# Designing a nanobody against a Micrococcaceae thioesterase family protein

The target was a thioesterase family protein from Micrococcaceae: MSPTEVPEHAFTCELQVRWSDQDVNEHVNNSRILTLTEEARVQATKAWTGVVPDARVVRALNVSFEHPIHYGPALIAHVWISRIGTSSFTFSHTLSQDGVRCAYIEATVVTIDPETKQSRPLSDQLRAALVPQLAAESVTGPGN

The starting nanobody, numbered sequentially along its chain, was: EVQLVESGGGLVQAGGSLRLSCVASGITFTRHPYAWYRQPPGNERDWVATIYGSGTVLADSVKGRFTVSRDNAKNTLYLQMNSLEPEDTATYYCWDQRNPIWGQGTLVTVSS

The predicted pose of the binder on its target:
């Protein structure tokens, strides 16, 4: 039940797996999967806001590794937003190869002031960019 | 396939008004979130406003002076700019947040 349905509007990108990302079992190492996942949410944020993300830190990370990821087949990420708080928000990601979901990741991030390193409220721009990315029933019935 | 074409830019004196248009061709205009950005000469693009569904959010620097709206029948996004100041001088871009794609931009010059 951890895997939820991917919203139709989810940001989609291909992540580049290198042969050297694999361990001796020919599986992409779990730490490399998390690095690739971060790349996906950076790309998603840039797509949603038009700019490279400002300072933020990961507060919590929940990961389900469902199938091994390999070098060779295209690794497709889908990214959307599952929660928006005052100074935090949660990314949902699926990583898939050959139509098979290999991992589901939730990452809760906190926006920070780069000088003080303290959390700060989401800017209006960021909040406005994130709201359309929430998983909602509206993505299944696009009206006009 | 999807294209955004901005228009309505030009030269205007401080205190004046201008209305920018962004015509979207291609897919589902009404389901996509749109934004206006501007790029002042020699600077990075700055966010101006976002519209999604019936909701709008504007940057603090333009609140009370600018409004954003859309006409779904014409697949057109508008930016109404009032009380223009020289610091509003920029190339203004329309942004389809879900595609994502930028328009080509329209130049607004505000003279003092």
């Amino acid at each position: 039940m951890s895997p939820t349905e991917v919203p139709e509007h989810a940001f989609t990108c291909e992540l580049q797996v290198r042969w050297s990302d694999q361990d001796v079992n020919e599986h992409v190492n779990n730490s490399r999967i998390l690095t690739l996942t971060e790349e996906a949410r950076v790309q998603a944020t840039k797509a949603w806001t038009g700019v490279v993300p400002d300072a933020r830190v990961v507060r919590a990370l929940n990961v389900s590794f469902e199938h091994p990821i390999h070098y060779g087949p295209a690794l497709i990420a889908h990214v959307w937003i599952s929660r928006i708080g005052t100074s935090s928000f949660t990314f949902s990601h699926t990583l898939s190869q050959d139509g098979v979901r290999c991992a589901y990741i939730e990452a809760t991030v906190v926006t920070i002031d780069p000088e003080t390193k303290q959390s700060r409220p989401l800017s209006d721009q960021l909040r406005a960019a994130l709201v359309p990315q929430l998983a909602a029933e509206s993505v299944t019935g696009p009206g006009n | 396939e999807v294209q955004l074409v901005e228009s309505g830019g030009g030269l205007v004196q401080a205190g004046g008004s201008l209305r920018l248009s962004c015509v979207a061709s291609g897919i589902t205009f009404t389901r996509h979130p749109y934004a206006w950005y501007r790029q002042p000469p020699g600077n990075e693009r700055d966010w101006v406003a976002t519209i999604y569904g019936s909701g709008t959010v504007l940057a603090d620097s333009v609140k009370g002076r600018f409004t954003v709206s859309r006409d779904n029948a014409k697949n057109t996004l508008y930016l109404q700019m009032n009380s223009l100041e020289p610091e509003d001088t920029a190339t203004y871009y329309c942004w389809d947040q879900r595609n994502p794609i930028w328009g080509q931009g329209t130049l607004v010059t505000v003279s003092s």

All structures and binding effects were computed rather than measured, and may be mistaken.

## The three CDR loops

The first variant combined R31I in CDR1 with V57P in CDR2, and predicted binding was weaker. R31 had only grazed target E8, while V57 had rested against the target's helical A128. The variant could not be placed reliably on the target. Proline may have distorted CDR2, but neither mutation was tested alone.

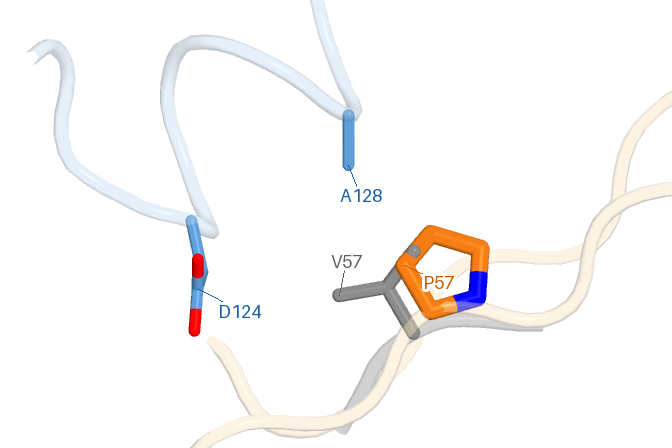
V57P beside target D124 and A128, with the old side chain in gray, the new one in orange and target residues in blue. These views use one predicted model apiece and draw its polar contacts as dashes; a bond that most other predictions lack is treated as absent in the text.

P100Q, in CDR3, was predicted to destabilize the complex. P100 had lain against A47 in a target helix, and the glutamine variant had no dependable binding geometry. Proline restricts the backbone, so in this design it may have helped to shape the loop.

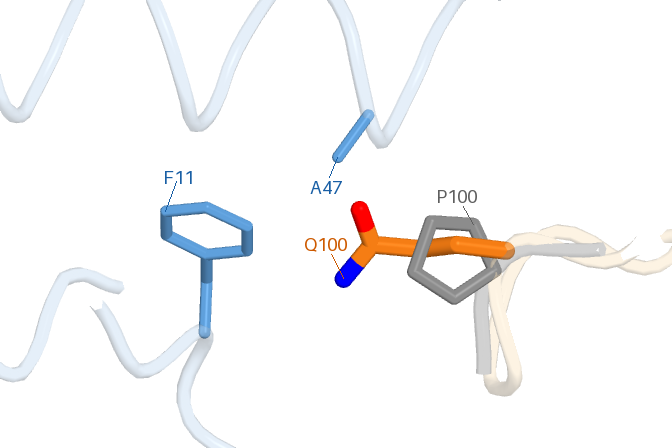
P100Q with target F11 and A47.

With one mutation in each CDR, R31K, T50N and R98P, computed binding went down. T50 had touched target A128, while R98 had leaned on target H9 and hydrogen-bonded to the backbone of P132. The new contacts were uncertain, although proline could not have donated such a bond.

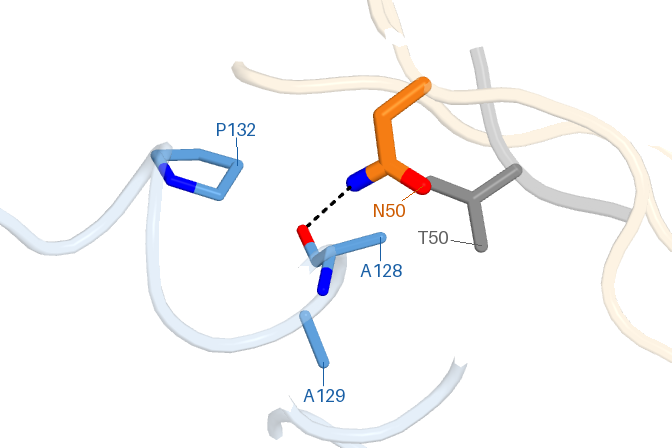
T50N near target A128, A129 and P132.

Predicted affinity decreased when R31V was joined by Q97N and R98N in CDR3. Q97 had contacted target W48 and formed a hydrogen bond with the backbone of A129. Asparagine is shorter than glutamine or arginine and perhaps could not reach their partners, but no trustworthy structure emerged to confirm this.

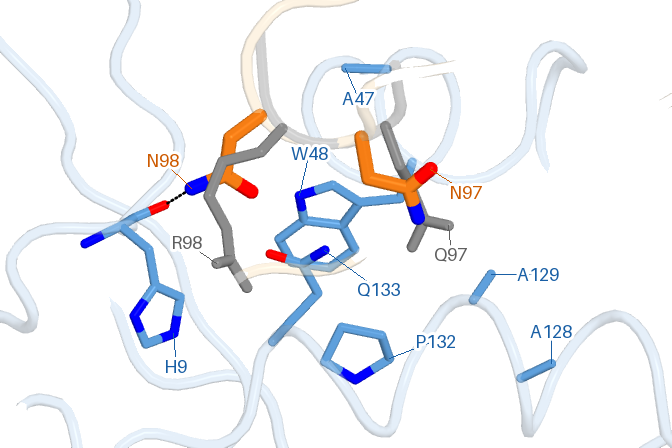
Q97N and R98N among target residues including H9, W48, A129 and P132.

The pair V57S and R98H was expected to hurt binding, and left the binder's position unresolved. Serine offered less nonpolar surface to target A128, and histidine lacked arginine's reach toward target H9 and P132. Either could have been responsible.

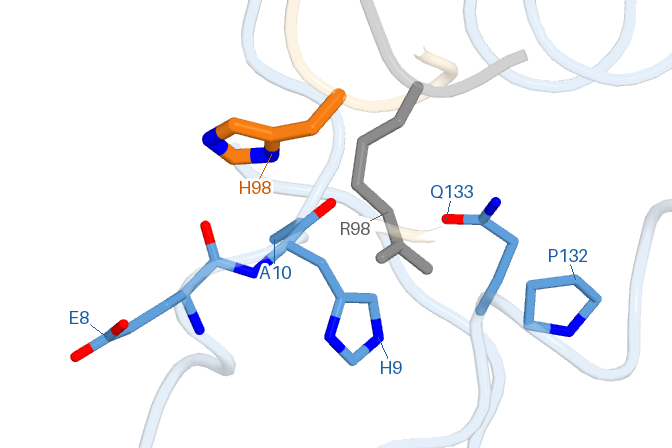
R98H with target E8, H9, A10, P132 and Q133.

Two CDR1 mutations, R31D and P33L, weakened predicted binding. Binder P33 had sat against target P132, a compact meeting of nonpolar rings. Leucine may have fitted poorly there, while aspartate reversed the charge near target E8. The model was too uncertain to distinguish these explanations.

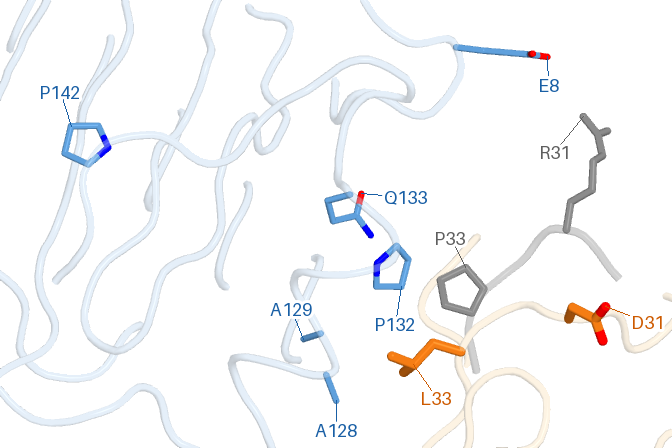
P33L and R31D with nearby target residues including E8 and P132.

Computed binding fell with P33D, T50V and Y52W, spanning CDR1 and CDR2. Both P33 and Y52 had met target P132, and T50 had met A128. No reliable arrangement was found; a charge or a larger ring beside this nonpolar patch might have been unfavorable. The starting design remained the current lead.

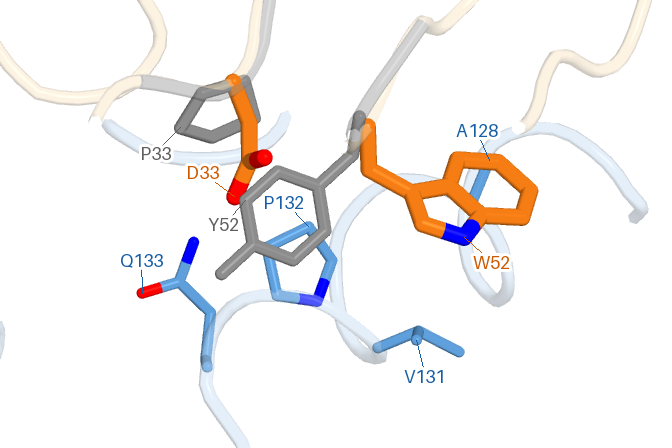
P33D and Y52W, overlaid on the earlier design's pose, with target A128, V131, P132 and Q133.

## CDR2 and the target helix around A128

G55L, in CDR2, increased predicted affinity and became the current lead. Glycine had made no lasting contact, whereas leucine reached target V131, plausibly burying hydrophobic surface. The binder also shifted, bringing V57 against target D124 and taking P100 off target A47, so the benefit may not have been purely local.

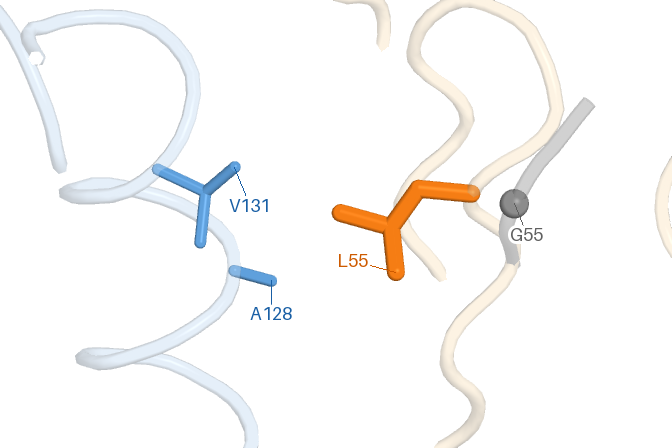
G55L with target A128 and V131.

Nearby, V57W made predicted binding much stronger and was carried forward with G55L. Valine had contacted target D124 and A128; tryptophan spanned A128 and V131, about a helical turn apart. Its broad ring probably covered these small nonpolar side chains more completely. The gain came even though L55 lost its own contact with V131.

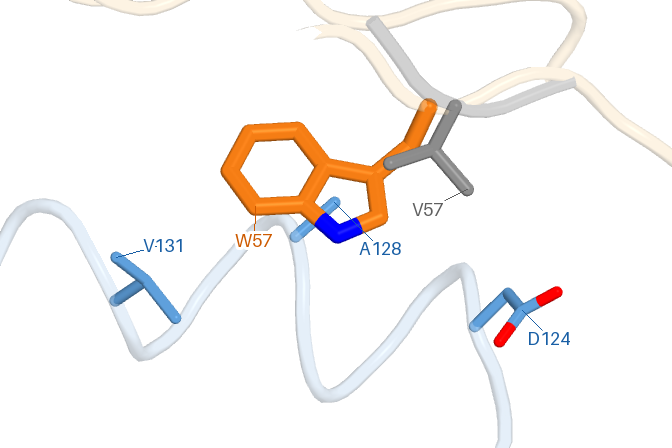
V57W with target D124, A128 and V131.

The combination of P33L, W57Q and P100A was predicted to destabilize the complex greatly, and gave no credible placement. P100 no longer had a persistent partner, but P33 had touched target P132 and W57 had covered A128 and V131. Exchanging that aromatic ring for a polar amide was a likely contributor, though its share was not isolated.

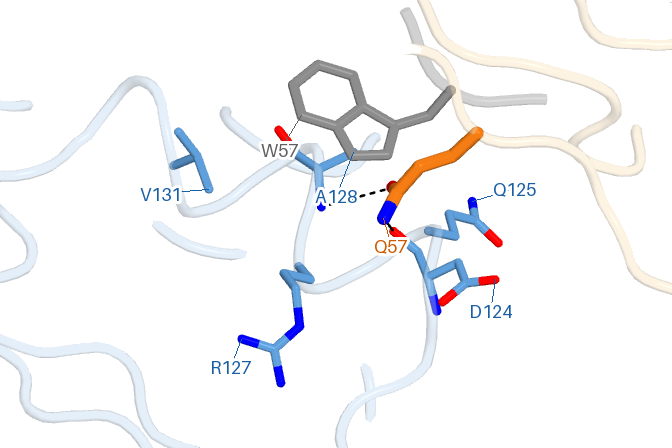
W57Q facing target D124, Q125, R127, A128 and V131.

## The surface around target H9 and P132

With R98D alone, in CDR3, predicted affinity dropped sharply. Arginine's contact with target H9 and its hydrogen bond to the P132 backbone both disappeared, leaving aspartate just brushing target Q133. A short carboxylate cannot donate a hydrogen bond to a backbone carbonyl, so both length and chemistry probably mattered.

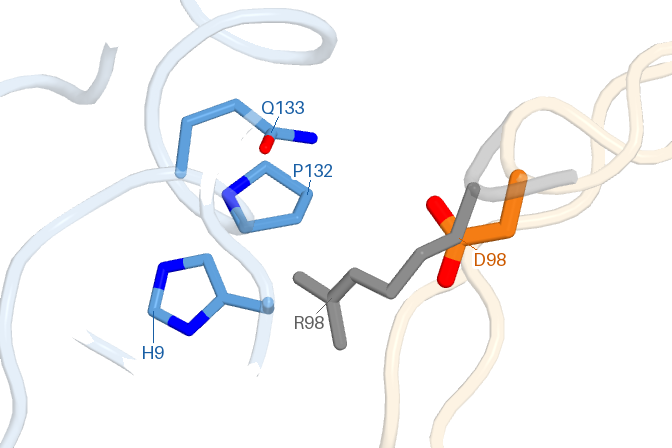
R98D with target H9, P132 and Q133.

Y52N, in CDR2, was expected to hurt binding severely. In the current lead, tyrosine lay across target V131 and P132, whereas the asparagine variant could not be positioned with confidence. A small amide was presumably a poor substitute for a ring over these nonpolar residues.

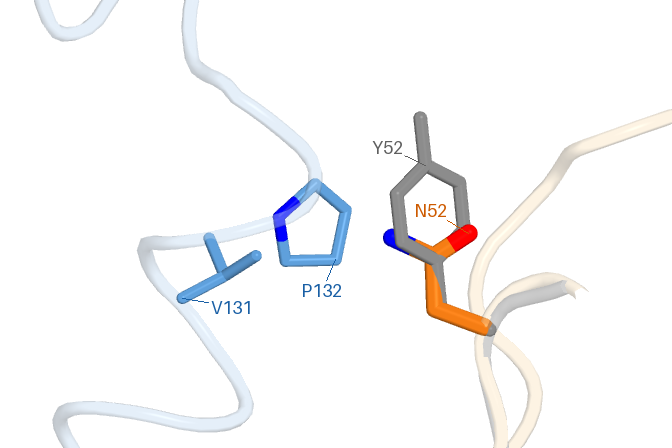
Y52N, superimposed on the earlier design's pose, with target V131 and P132.

Computed binding went up with T28D in CDR1 plus R98W and P100Q in CDR3, and all three entered the current lead. W98 preserved the contact with target H9 and the hydrogen bond to the P132 backbone, consistent with tryptophan being, like arginine, a large hydrogen-bond donor. Q100 reached target A47 and Q97 gained contact with P132, while position 28 stayed out of the interface. P100Q alone had been unfavorable in the starting design, so either its context had changed or the other mutations outweighed its cost.

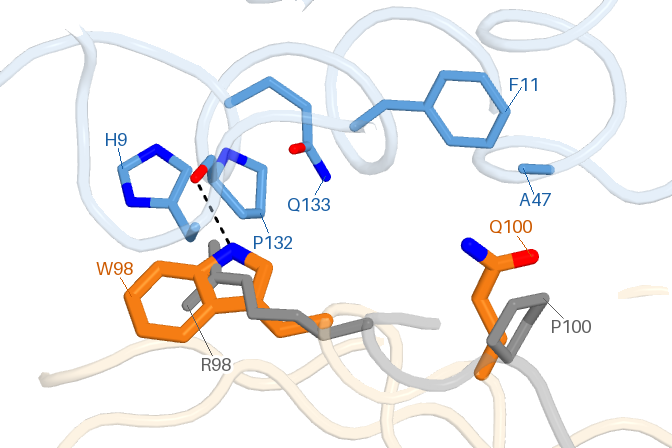
R98W and P100Q with target H9, F11, A47, P132 and Q133.

## The interface rim and its neighboring contacts

Y34L in CDR1 and L58Y in CDR2 were together predicted to stabilize the complex, and both were kept. Position 34 had no regular partner before or after, and Y58 only skimmed target D124. Elsewhere, Q97 traded its contact with target P132 for one with W48, and W98 settled against P132. An indirect adjustment of the loops was possible, but the mutated residues' own contacts did not explain the gain.

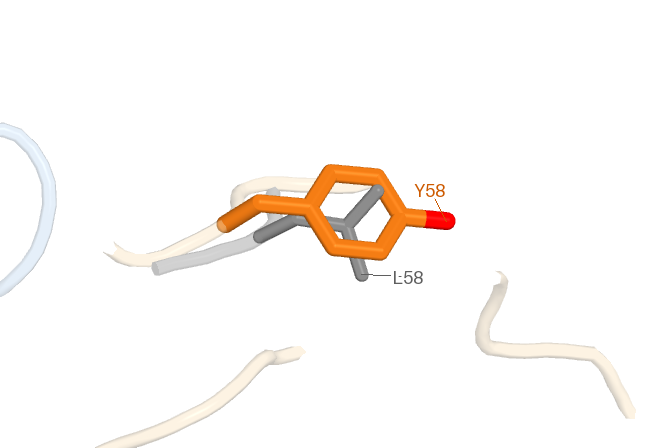
L58Y, with no target residue near enough to be drawn.

Predicted binding was far weaker after Y52K in CDR2. The ring that had covered target V131 and P132 was gone, and the complex had no well-defined geometry. Lysine is long but flexible and charged; taken with Y52N, the result suggested that this site favored a flat, largely nonpolar surface.

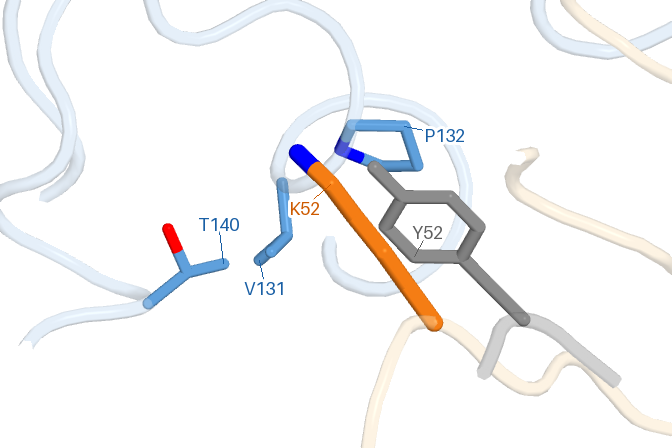
Y52K with target V131, P132 and T140.

A variant carrying T30S and R31L in CDR1 and W98H in CDR3 decreased predicted affinity. Neither CDR1 position engaged the target consistently, before or after. W98 had touched target H9 and P132, but the smaller histidine held neither, making it the likeliest cause. A hydrogen bond gained between framework Y37 and target Q125 was not enough to compensate.

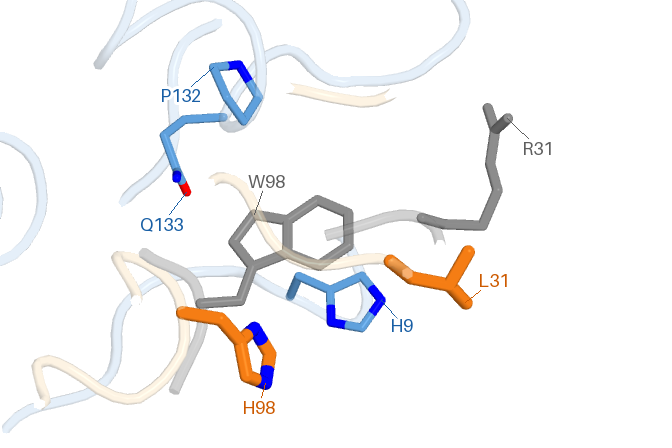
W98H and R31L with target H9, P132 and Q133.

When P33V in CDR1 accompanied Q97I and Q100I in CDR3, computed binding went down steeply. The replaced residues had contacted target P132, W48 and A47, respectively, and Q97 had also hydrogen-bonded to the A129 backbone. An isoleucine side chain cannot form that bond, and three β-branched residues may have strained the loops. Without a reliable structure or separate mutations, the cause remained open.

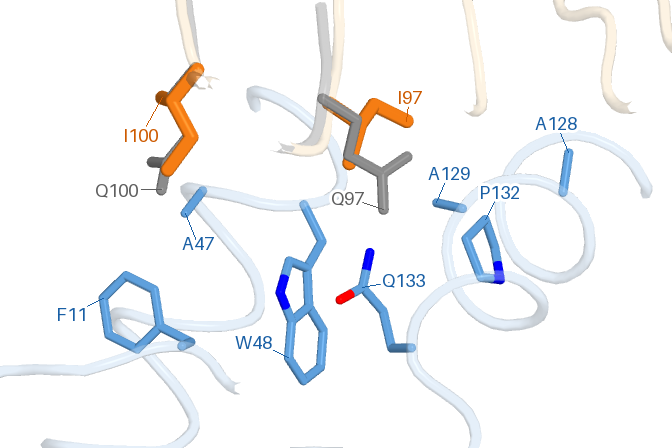
Q97I and Q100I among target residues including A47, W48, A129 and P132.

## The whole interface

The best design carried T28D, Y34L, G55L, V57W, L58Y, R98W and P100Q. Its interface was modelled with confidence, and its predicted binding was much stronger than that of the starting nanobody.

Its sequence was: EVQLVESGGGLVQAGGSLRLSCVASGIDFTRHPLAWYRQPPGNERDWVATIYGSLTWYADSVKGRFTVSRDNAKNTLYLQMNSLEPEDTATYYCWDQWNQIWGQGTLVTVSS

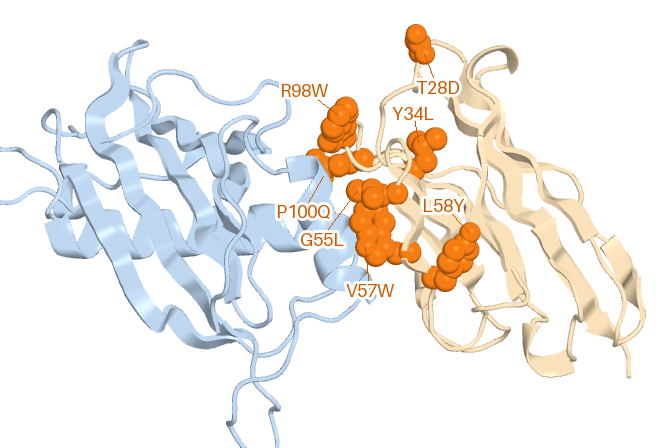
The final complex, with the target in pale blue, the binder in pale orange and side chains that differ from the start as orange spheres.

The predictions favored broad aromatic side chains over the target's helical patch of A128, V131 and P132. Single mutations gave the clearest support to tryptophan at binder position 57 and tyrosine at 52. The compact P33 and T50 completed this coverage, although they were only changed in combinations.

In CDR3, the favored residues at 98 were arginine and tryptophan, both large enough to reach target H9 and P132. Binder Q97 combined contact with target W48 and a hydrogen bond to the A129 backbone, while W95 met A47 and W48, and Q100 met A47.

The framework contacts were never varied. Binder Y37 hydrogen-bonded to the backbone of target T49, and binder W47 lay against target D124 and Q125. Binder K63 formed a salt bridge with D124, which also had the binder's like-charged D60 nearby.

The predictions argued against asparagine or lysine at 52 and aspartate at 98. Less directly, they disfavored other short residues at 98, proline or polar side chains at 57, and replacement of P33 or Q97. Overall, they favored a binder that covered the target's small nonpolar residues with rings and kept hydrogen-bond donors within reach of its backbone.